# Side-chain substitutions in a nanobody against a rhodanese domain

The target is a rhodanese domain-containing protein from Pseudomonadota.

Target sequence: MPITPHDLVVEAKSQIKEVTCDEAMSLLGKRVVLDVREYDEFAAGHLPGAINIPRGVLEFKIGMVPEAAPRDASLLIYCRTSGRAALSAVQLHRLGYGDVVSMSGGFDQWSSEQRPTEKPEPINFE

Starting nanobody, numbered sequentially rather than by an antibody scheme: EVQLVESGGGLVQAGGSLRLFCAASGFTFSEYSIAWLRQAPGKRREWVADITYIGIPNYADSVKDRFTISRDNAKNTVSLQMNSLKPEDTAIYFCARADDLDFGYRYLSESYFAYWGQGTQVTVSS

Structure prediction before any mutation:
């Protein structure tokens, strides 16, 4: 009997530390904030100071991001709701990151509570 | 077994309103996001709206401000209030369970849903 994507997320959540949006608010400026959504989700709005590394390339790219490359970096990671972030946190632990928290409720809950958001600067090819 | 049953469809004059219902069973309803999609004659199913497991609604641009999605976790139902209906809203409307809780709404296509209802016909006459 194959497991479902939901089963994978439940399993991941049993292995990781989650924080609420209130807790995450107090961690802004104290942790490297990683948004593992796709770029067009990020461009439509993200947490203050967040760096976008889509989940599909996270393991390959995180070492190229100076703020997150050190294995002793403290990370706050989120996605739209919780699935991509939970799966990502499991992989980051395996890569040697010892201090990773995942924000439960994701960007949907964060924005629904009218918390601060930012957008990246538009790309200007002029 | 996972079941989704739509109801509330019918024939309505342009400018009128209908309320669709989706009754869910066979799974822990409060853990899943639910989407409404529609299929006009000769077209692919297209995403209309979804509501996340925490109750955050999202809408396609073509229905924004006219349609309202809501959920009742006590009754295991999702509803879609459709106001100011237009002939182009004529379609079979399906509710679907999102097995991947975390996609951005811009990527929701019929290929991302494994569980569907049988659909309910909405016909908007001019």
């Amino acid at each position: 009997m194959p497991i479902t994507p939901h089963d994978l997320v439940v399993e991941a959540k049993s292995q990781i530390k989650e924080v609420t949006c209130d807790e995450a608010m107090s961690l802004l400026g104290k942790r490297v904030v990683l948004d593992v959504r796709e770029y067009d989700e990020f461009a439509a709005g993200h947490l203050p100071g967040a760096i976008n590394i889509p989940r599909g390339v996270l393991e390959f790219k995180i070492g190229m991001v100076p703020e997150a490359a050190p294995r002793d970096a403290s990370l706050l990671i989120y996605c739209r709701t919780s699935g991509r972030a939970a799966l990502s946190a499991v992989q980051l632990h395996r890569l040697g990151y010892g201090d990773v928290v995942s924000m439960s409720g994701g960007f949907d809950q964060w924005s629904s509570e009218q918390r601060p958001t930012e957008k990246p600067e538009p790309i200007n090819f002029e | 077994e996972v079941q989704l049953v739509e109801s509330g469809g019918g024939l309505v004059q342009a400018g009128g309103s209908l309320r669709l219902f989706c009754a869910a069973s066979g799974f822990t309803f409060s853990e899943y996001s639910i989407a409404w999609l529609r299929q006009a004659p000769g077209k692919r199913r297209e995403w209309v709206a979804d509501i996340t497991y925490i109750g955050i609604p999202n809408y396609a641009d073509s229905v924004k401000d006219r349609f309202t999605i809501s959920r009742d976790n006590a009754k295991n139902t999702v509803s879609l209030q459709m106001n100011s209906l237009k002939p182009e809203d004529t379609a079979i409307y399906f509710c679907a369970r999102a097995d991947d809780l975390d996609f951005g709404y811009r990527y929701l296509s019929e290929s991302y849903f494994a569980y569907w209802g049988q659909g309910t016909q909405v016909t908007v006459s001019s």

All structures and binding outcomes here are computed predictions, not experimental measurements.

## Design 1

The binder takes three substitutions: Ile56 to Leu in CDR2, and Leu101 to Tyr and Asp102 to Gln in CDR3. The starting design has no reliable placement on the target, so its contacts are unknown. Together, the substitutions likely make a looser binder. The variant's placement is also uncertain, and the start remains the best design so far.

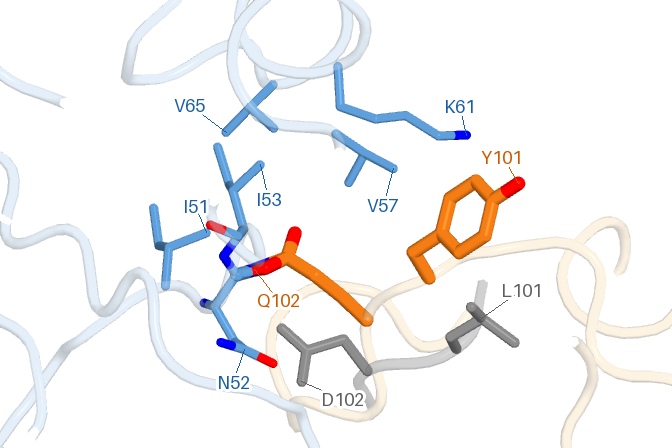
Asp102 to Gln and Leu101 to Tyr, with the old binder laid onto the new pose, showing old side chains in gray, new ones in orange and target Ile51, Asn52, Ile53, Val57, Lys61 and Val65 in blue. Here and below, any dashes link polar atoms that lie close in one sampled model; the text follows the consensus of the predictions, so the two can differ.

## Design 2

The starting binder now has Glu31 to Val in CDR1, with Asp102 to Glu and Arg106 to Asn in CDR3. This renders it less sticky in the prediction, and the set is dropped. Glu keeps the charge of Asp on a longer side chain, but no dependable structure shows whether that matters.

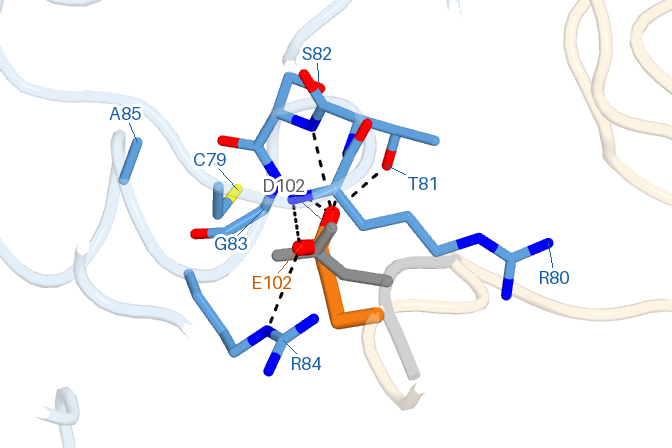
Asp102 to Glu, with target residues Cys79 through Ala85.

## Design 3

Here the binder's only substitution is Arg106 to Pro, which removes a positive charge and restricts the CDR3 backbone. Predicted binding holds about level. The complex remains ill-defined, and the start is retained.

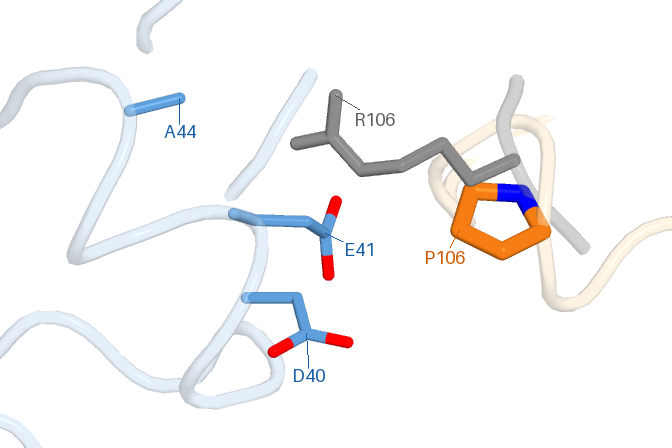
Arg106 to Pro, with target Asp40, Glu41 and Ala44.

## Design 4

Thr52 to Lys and Ile56 to Gln in the binder's CDR2 accompany Asp102 to Ser. Predicted affinity is reduced relative to the start, so none is kept. There are no trustworthy contacts to explain the loss.

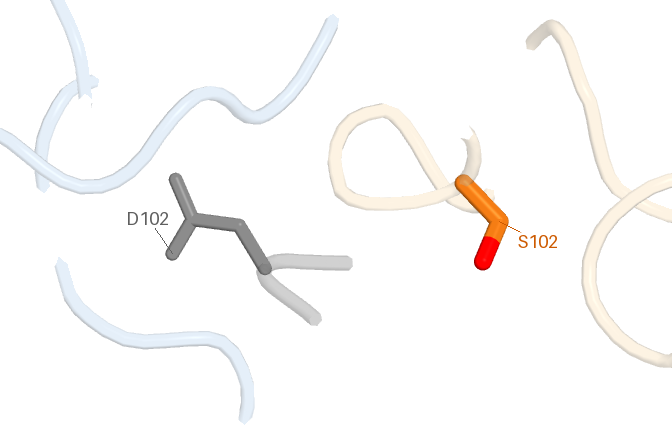
Asp102 to Ser, with the old binder laid onto the new pose and no target residue near enough to draw.

## Design 5

The binder's Ile56 to Gln now appears alone. Computed binding is lower than for the start, and Ile stays. Although the pose is uncertain, the result suggests that this position prefers a branched hydrophobic side chain to a polar amide.

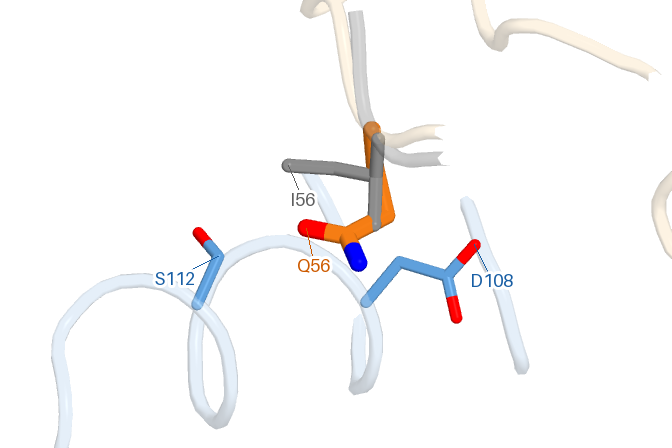
Ile56 to Gln, with target Asp108 and Ser112.

## Design 6

Asp50 to Asn removes a charge from the binder's CDR2 while nearly preserving shape. Following this substitution, modelled binding is reduced, and the start stands. The carboxylate probably matters, though neither structure is reliable enough to identify its partner.

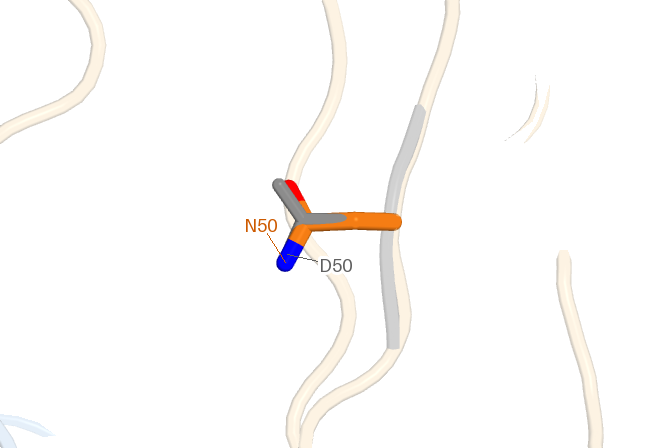
Asp50 to Asn, with the old binder laid onto the new pose and no target residue within drawing range.

## Design 7

This binder combines Glu31 to Asn with two CDR3 substitutions, Asp102 to Glu and Tyr107 to Asn. It is expected to bind more loosely than the start and is set aside, again without a clear pose. Every design that replaces Asp102 has so far fared worse, though always with other substitutions present.

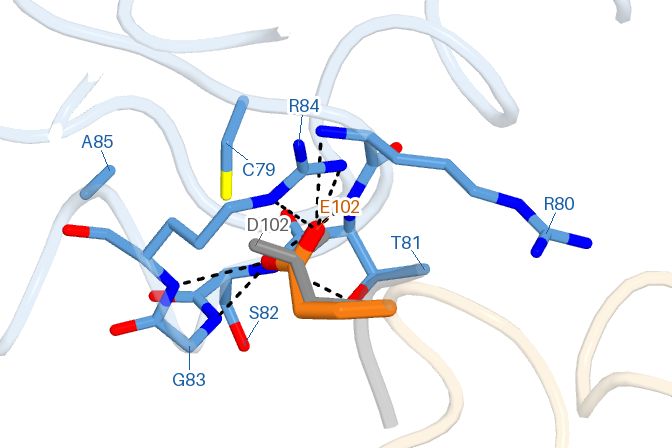
Asp102 to Glu, beside the target stretch from Cys79 to Ala85.

## Design 8

The starting binder receives Ile54 to Leu in CDR2, plus Phe103 to Tyr and Tyr107 to Leu in CDR3. These render it stickier in the prediction, making this the best design so far.

The interface can now be read. Binder Leu54 rests against target Gly105, and Leu107 against target Glu38. Tyr103 lies against target Arg84 and hydrogen-bonds through its own backbone to target Arg80. A polar aromatic ring plausibly suits these charged surroundings, but any of the three substitutions could account for the gain.

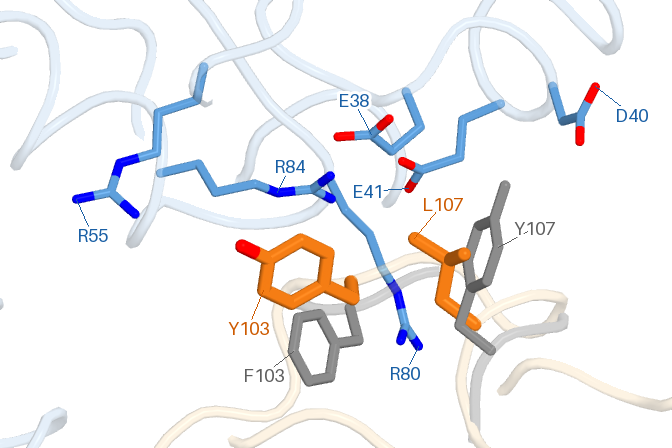
Phe103 to Tyr and Tyr107 to Leu, with target Glu38, Asp40, Glu41, Arg55, Arg80 and Arg84.

## Design 9

Arg106 to Pro is made again, now in design 8, where binder Arg106 lies against target Asp40 and forms a salt bridge with it. Predicted binding improves, and this becomes the best design so far.

Pro106 still touches Asp40, without the salt bridge, and binder Leu107 gains contact with target Glu41. Proline may hold the loop in a shape that fits. Since the same substitution makes little difference in design 3, its value seems to depend on the surrounding sequence.

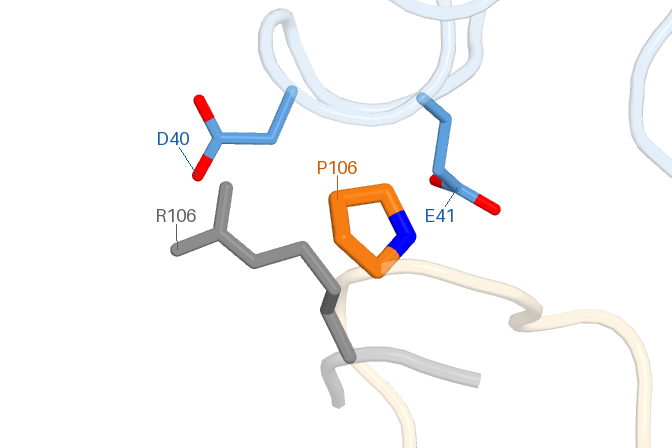
Arg106 to Pro, with target Asp40 and Glu41.

## Design 10

The binder's substitutions are Glu31 to Ala, Thr52 to Asp and Leu101 to Ile. Beforehand, Glu31 touches and hydrogen-bonds to target His6, Thr52 sits against target Thr81, and Leu101 grazes target Arg80 and Thr81. Predicted affinity is sharply reduced, so design 9 stays.

The binder no longer has a dependable placement. The lost hydrogen bond, an added charge beside Thr81 or altered branching in CDR3 could each contribute.

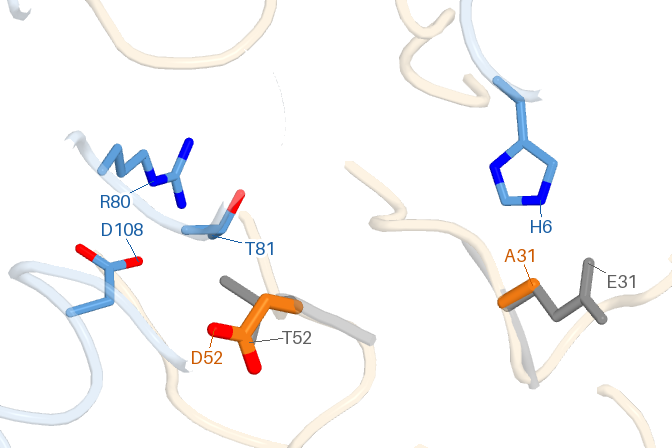
Thr52 to Asp and Glu31 to Ala, with the variant laid onto the earlier design's pose beside target His6, Arg80, Thr81 and Asp108.

## Design 11

Asn58 to Lys in the binder's CDR2 joins Tyr103 to Glu and Gly104 to Tyr in CDR3. In design 9, Asn58 hydrogen-bonds to target Asp108, Tyr103 contacts target Arg80 and Arg84, and the Gly104 backbone hydrogen-bonds to target Glu41. Computed binding is far lower, and all three are discarded.

No clear pose remains. A bulky ring in place of glycine may crowd the loop, but that cannot be separated from the other two changes.

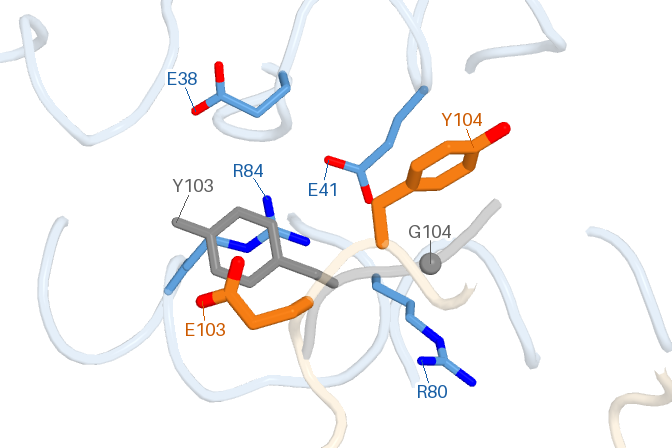
Tyr103 to Glu and Gly104 to Tyr, with target Glu38, Glu41, Arg80 and Arg84.

## Design 12

The binder's CDR3 takes Asp99 to Glu, Tyr103 to Phe and Leu107 to Tyr. The old residues lie against target Pro5, Arg84 and the pair Glu38 and Glu41, respectively. Following these substitutions, modelled binding is greatly reduced, and design 9 is retained.

Glu99 only brushes target Pro5 and His6. Phe103 keeps the backbone bond to target Arg80 but loses Arg84, and Tyr107 finds no consistent partner. Despite new contacts from binder Tyr53 and Asp102, Pro106 leaves target Asp40, and Asp102 loses its bond to the target's Ser82 backbone. This suggests that the whole loop shifts.

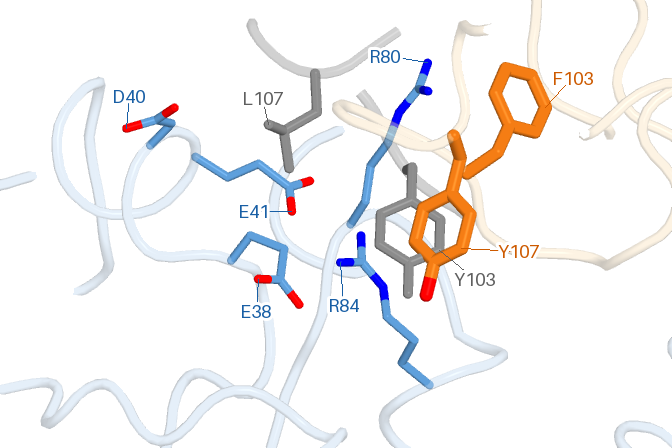
Tyr103 to Phe and Leu107 to Tyr, with target Glu38, Asp40, Glu41, Arg80 and Arg84.

## Design 13

The single substitution is Asp102 to Asn. In design 9, binder Asp102 nestles against target Cys79, Gly83 and Arg84. It hydrogen-bonds to the target backbone at Thr81, Ser82 and Arg84 and to the Thr81 side chain, and forms a salt bridge with Arg84. The substitution is predicted to make a far looser binder and is not kept.

The pose becomes uncertain. Asn is nearly the same size as Asp, so the likely cause is chemical: an amide cannot form the salt bridge, and it puts a hydrogen-bond donor where the target loop appears to want acceptors.

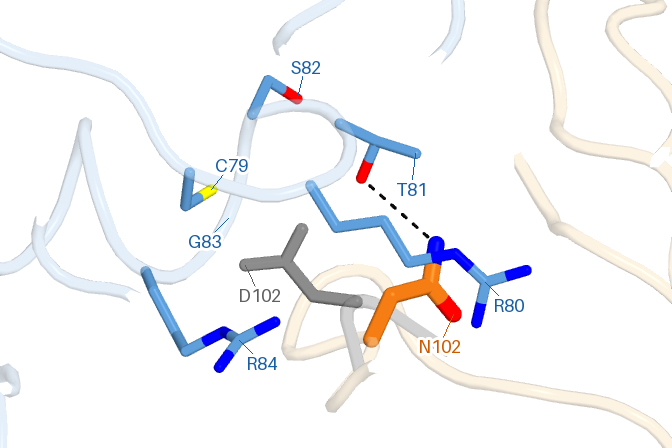
Asp102 to Asn, with target residues Cys79 through Arg84.

## Design 14

The binder carries Asn58 to His, Tyr103 to Phe and Gly104 to Ser. The old residues hydrogen-bond to target Asp108, Arg80 and Glu41, respectively, the last two through their backbones. The set renders the binder much less sticky in the prediction, so design 9 stands.

His58 bonds to both Asp108 and Arg80, but Phe103 loses contact with target Arg84, and Ser104 touches Glu41 without the backbone bond. Binder Thr52, Asp102 and Pro106 each lose a contact too. The added bond in CDR2 apparently cannot offset a disturbed CDR3.

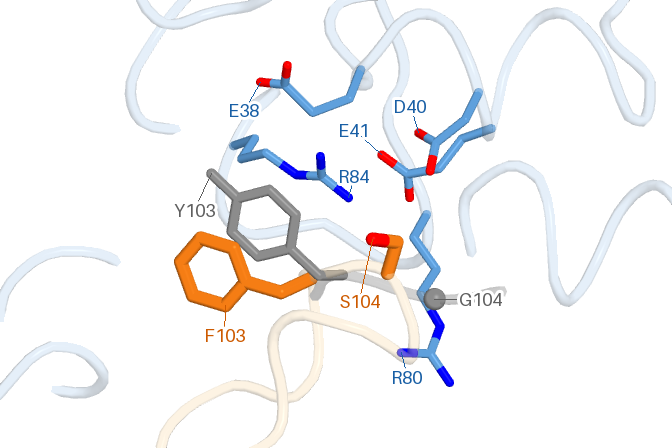
Tyr103 to Phe and Gly104 to Ser, with target Glu38, Asp40, Glu41, Arg80 and Arg84.

## Design 15

The binder's substitutions are Glu31 to Asp, Tyr53 to Asp in CDR2, and Leu107 to Tyr. Beforehand, Glu31 hydrogen-bonds to target His6, Tyr53 hydrogen-bonds to target Ser82, and Leu107 lies against target Glu38 and Glu41. Predicted binding improves over design 9, and all three are kept.

Asp31 only grazes His6, Asp53 has no consistent partner, and binder Thr52 leaves target Thr81. In exchange, the binder's Leu101 backbone bonds to Thr81, while Tyr107 spans target Glu38, Asp40 and Glu41 and hydrogen-bonds to Asp40. Tyr107 is a tempting explanation, but it is never tested alone and makes no lasting contact in design 12.

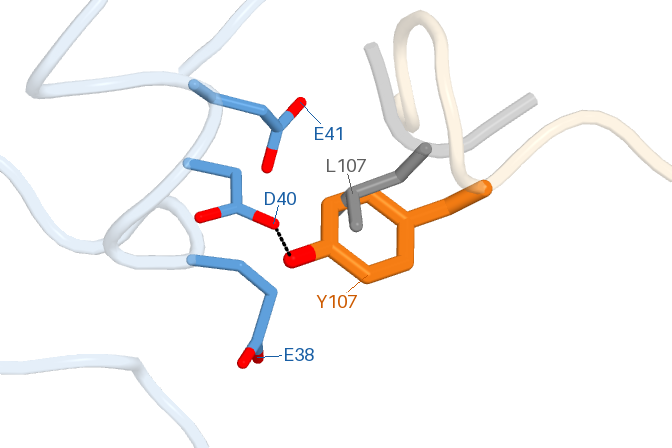
Leu107 to Tyr, with target Glu38, Asp40 and Glu41.

## What this target wants from a binder

Design 15 is the best overall, with a confidently modelled interface and far better predicted binding than the start. It carries Glu31 to Asp, Tyr53 to Asp, Ile54 to Leu, Phe103 to Tyr and Arg106 to Pro, with Tyr107 restored.

Final sequence: EVQLVESGGGLVQAGGSLRLFCAASGFTFSDYSIAWLRQAPGKRREWVADITDLGIPNYADSVKDRFTISRDNAKNTVSLQMNSLKPEDTAIYFCARADDLDYGYPYLSESYFAYWGQGTQVTVSS

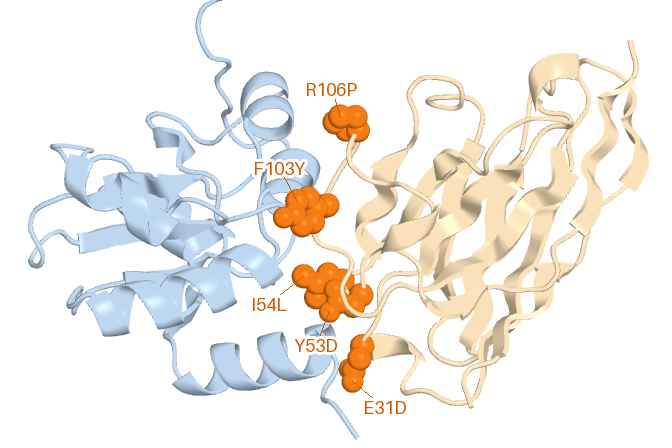
The whole final complex, with the target pale blue, the binder pale orange and side chains that differ from the start as orange spheres.

The predictions favor an interface centered on binder Asp102, a short carboxylate that gathers backbone hydrogen bonds from target Arg80 through Arg84 and pairs with the charge of Arg84. Next to it, they favor Tyr103 against target Glu38 and Arg84, a small Gly104 at target Glu41, a rigid Pro106 at target Asp40, and Tyr107 across that acidic patch. Of these four, only Pro106 is tested alone, and its benefit depends on context.

In CDR2, the predictions favor an acidic Asp50, which forms a salt bridge with target Arg80 despite the nearby like charge of target Asp108, and a hydrophobic Ile56 against target Asp108, Gln109 and Ser112. These contacts may explain designs 5 and 6. Binder Asn58 adds a hydrogen bond to Asp108, while binder Tyr32 and Asp99 cover target His6 and Pro5, respectively.

The clearest things to avoid are neutralizing binder Asp102 or Asp50 and putting a polar amide at position 56. Replacing Tyr103 or Gly104 also looks risky, though that evidence comes only from combined substitutions.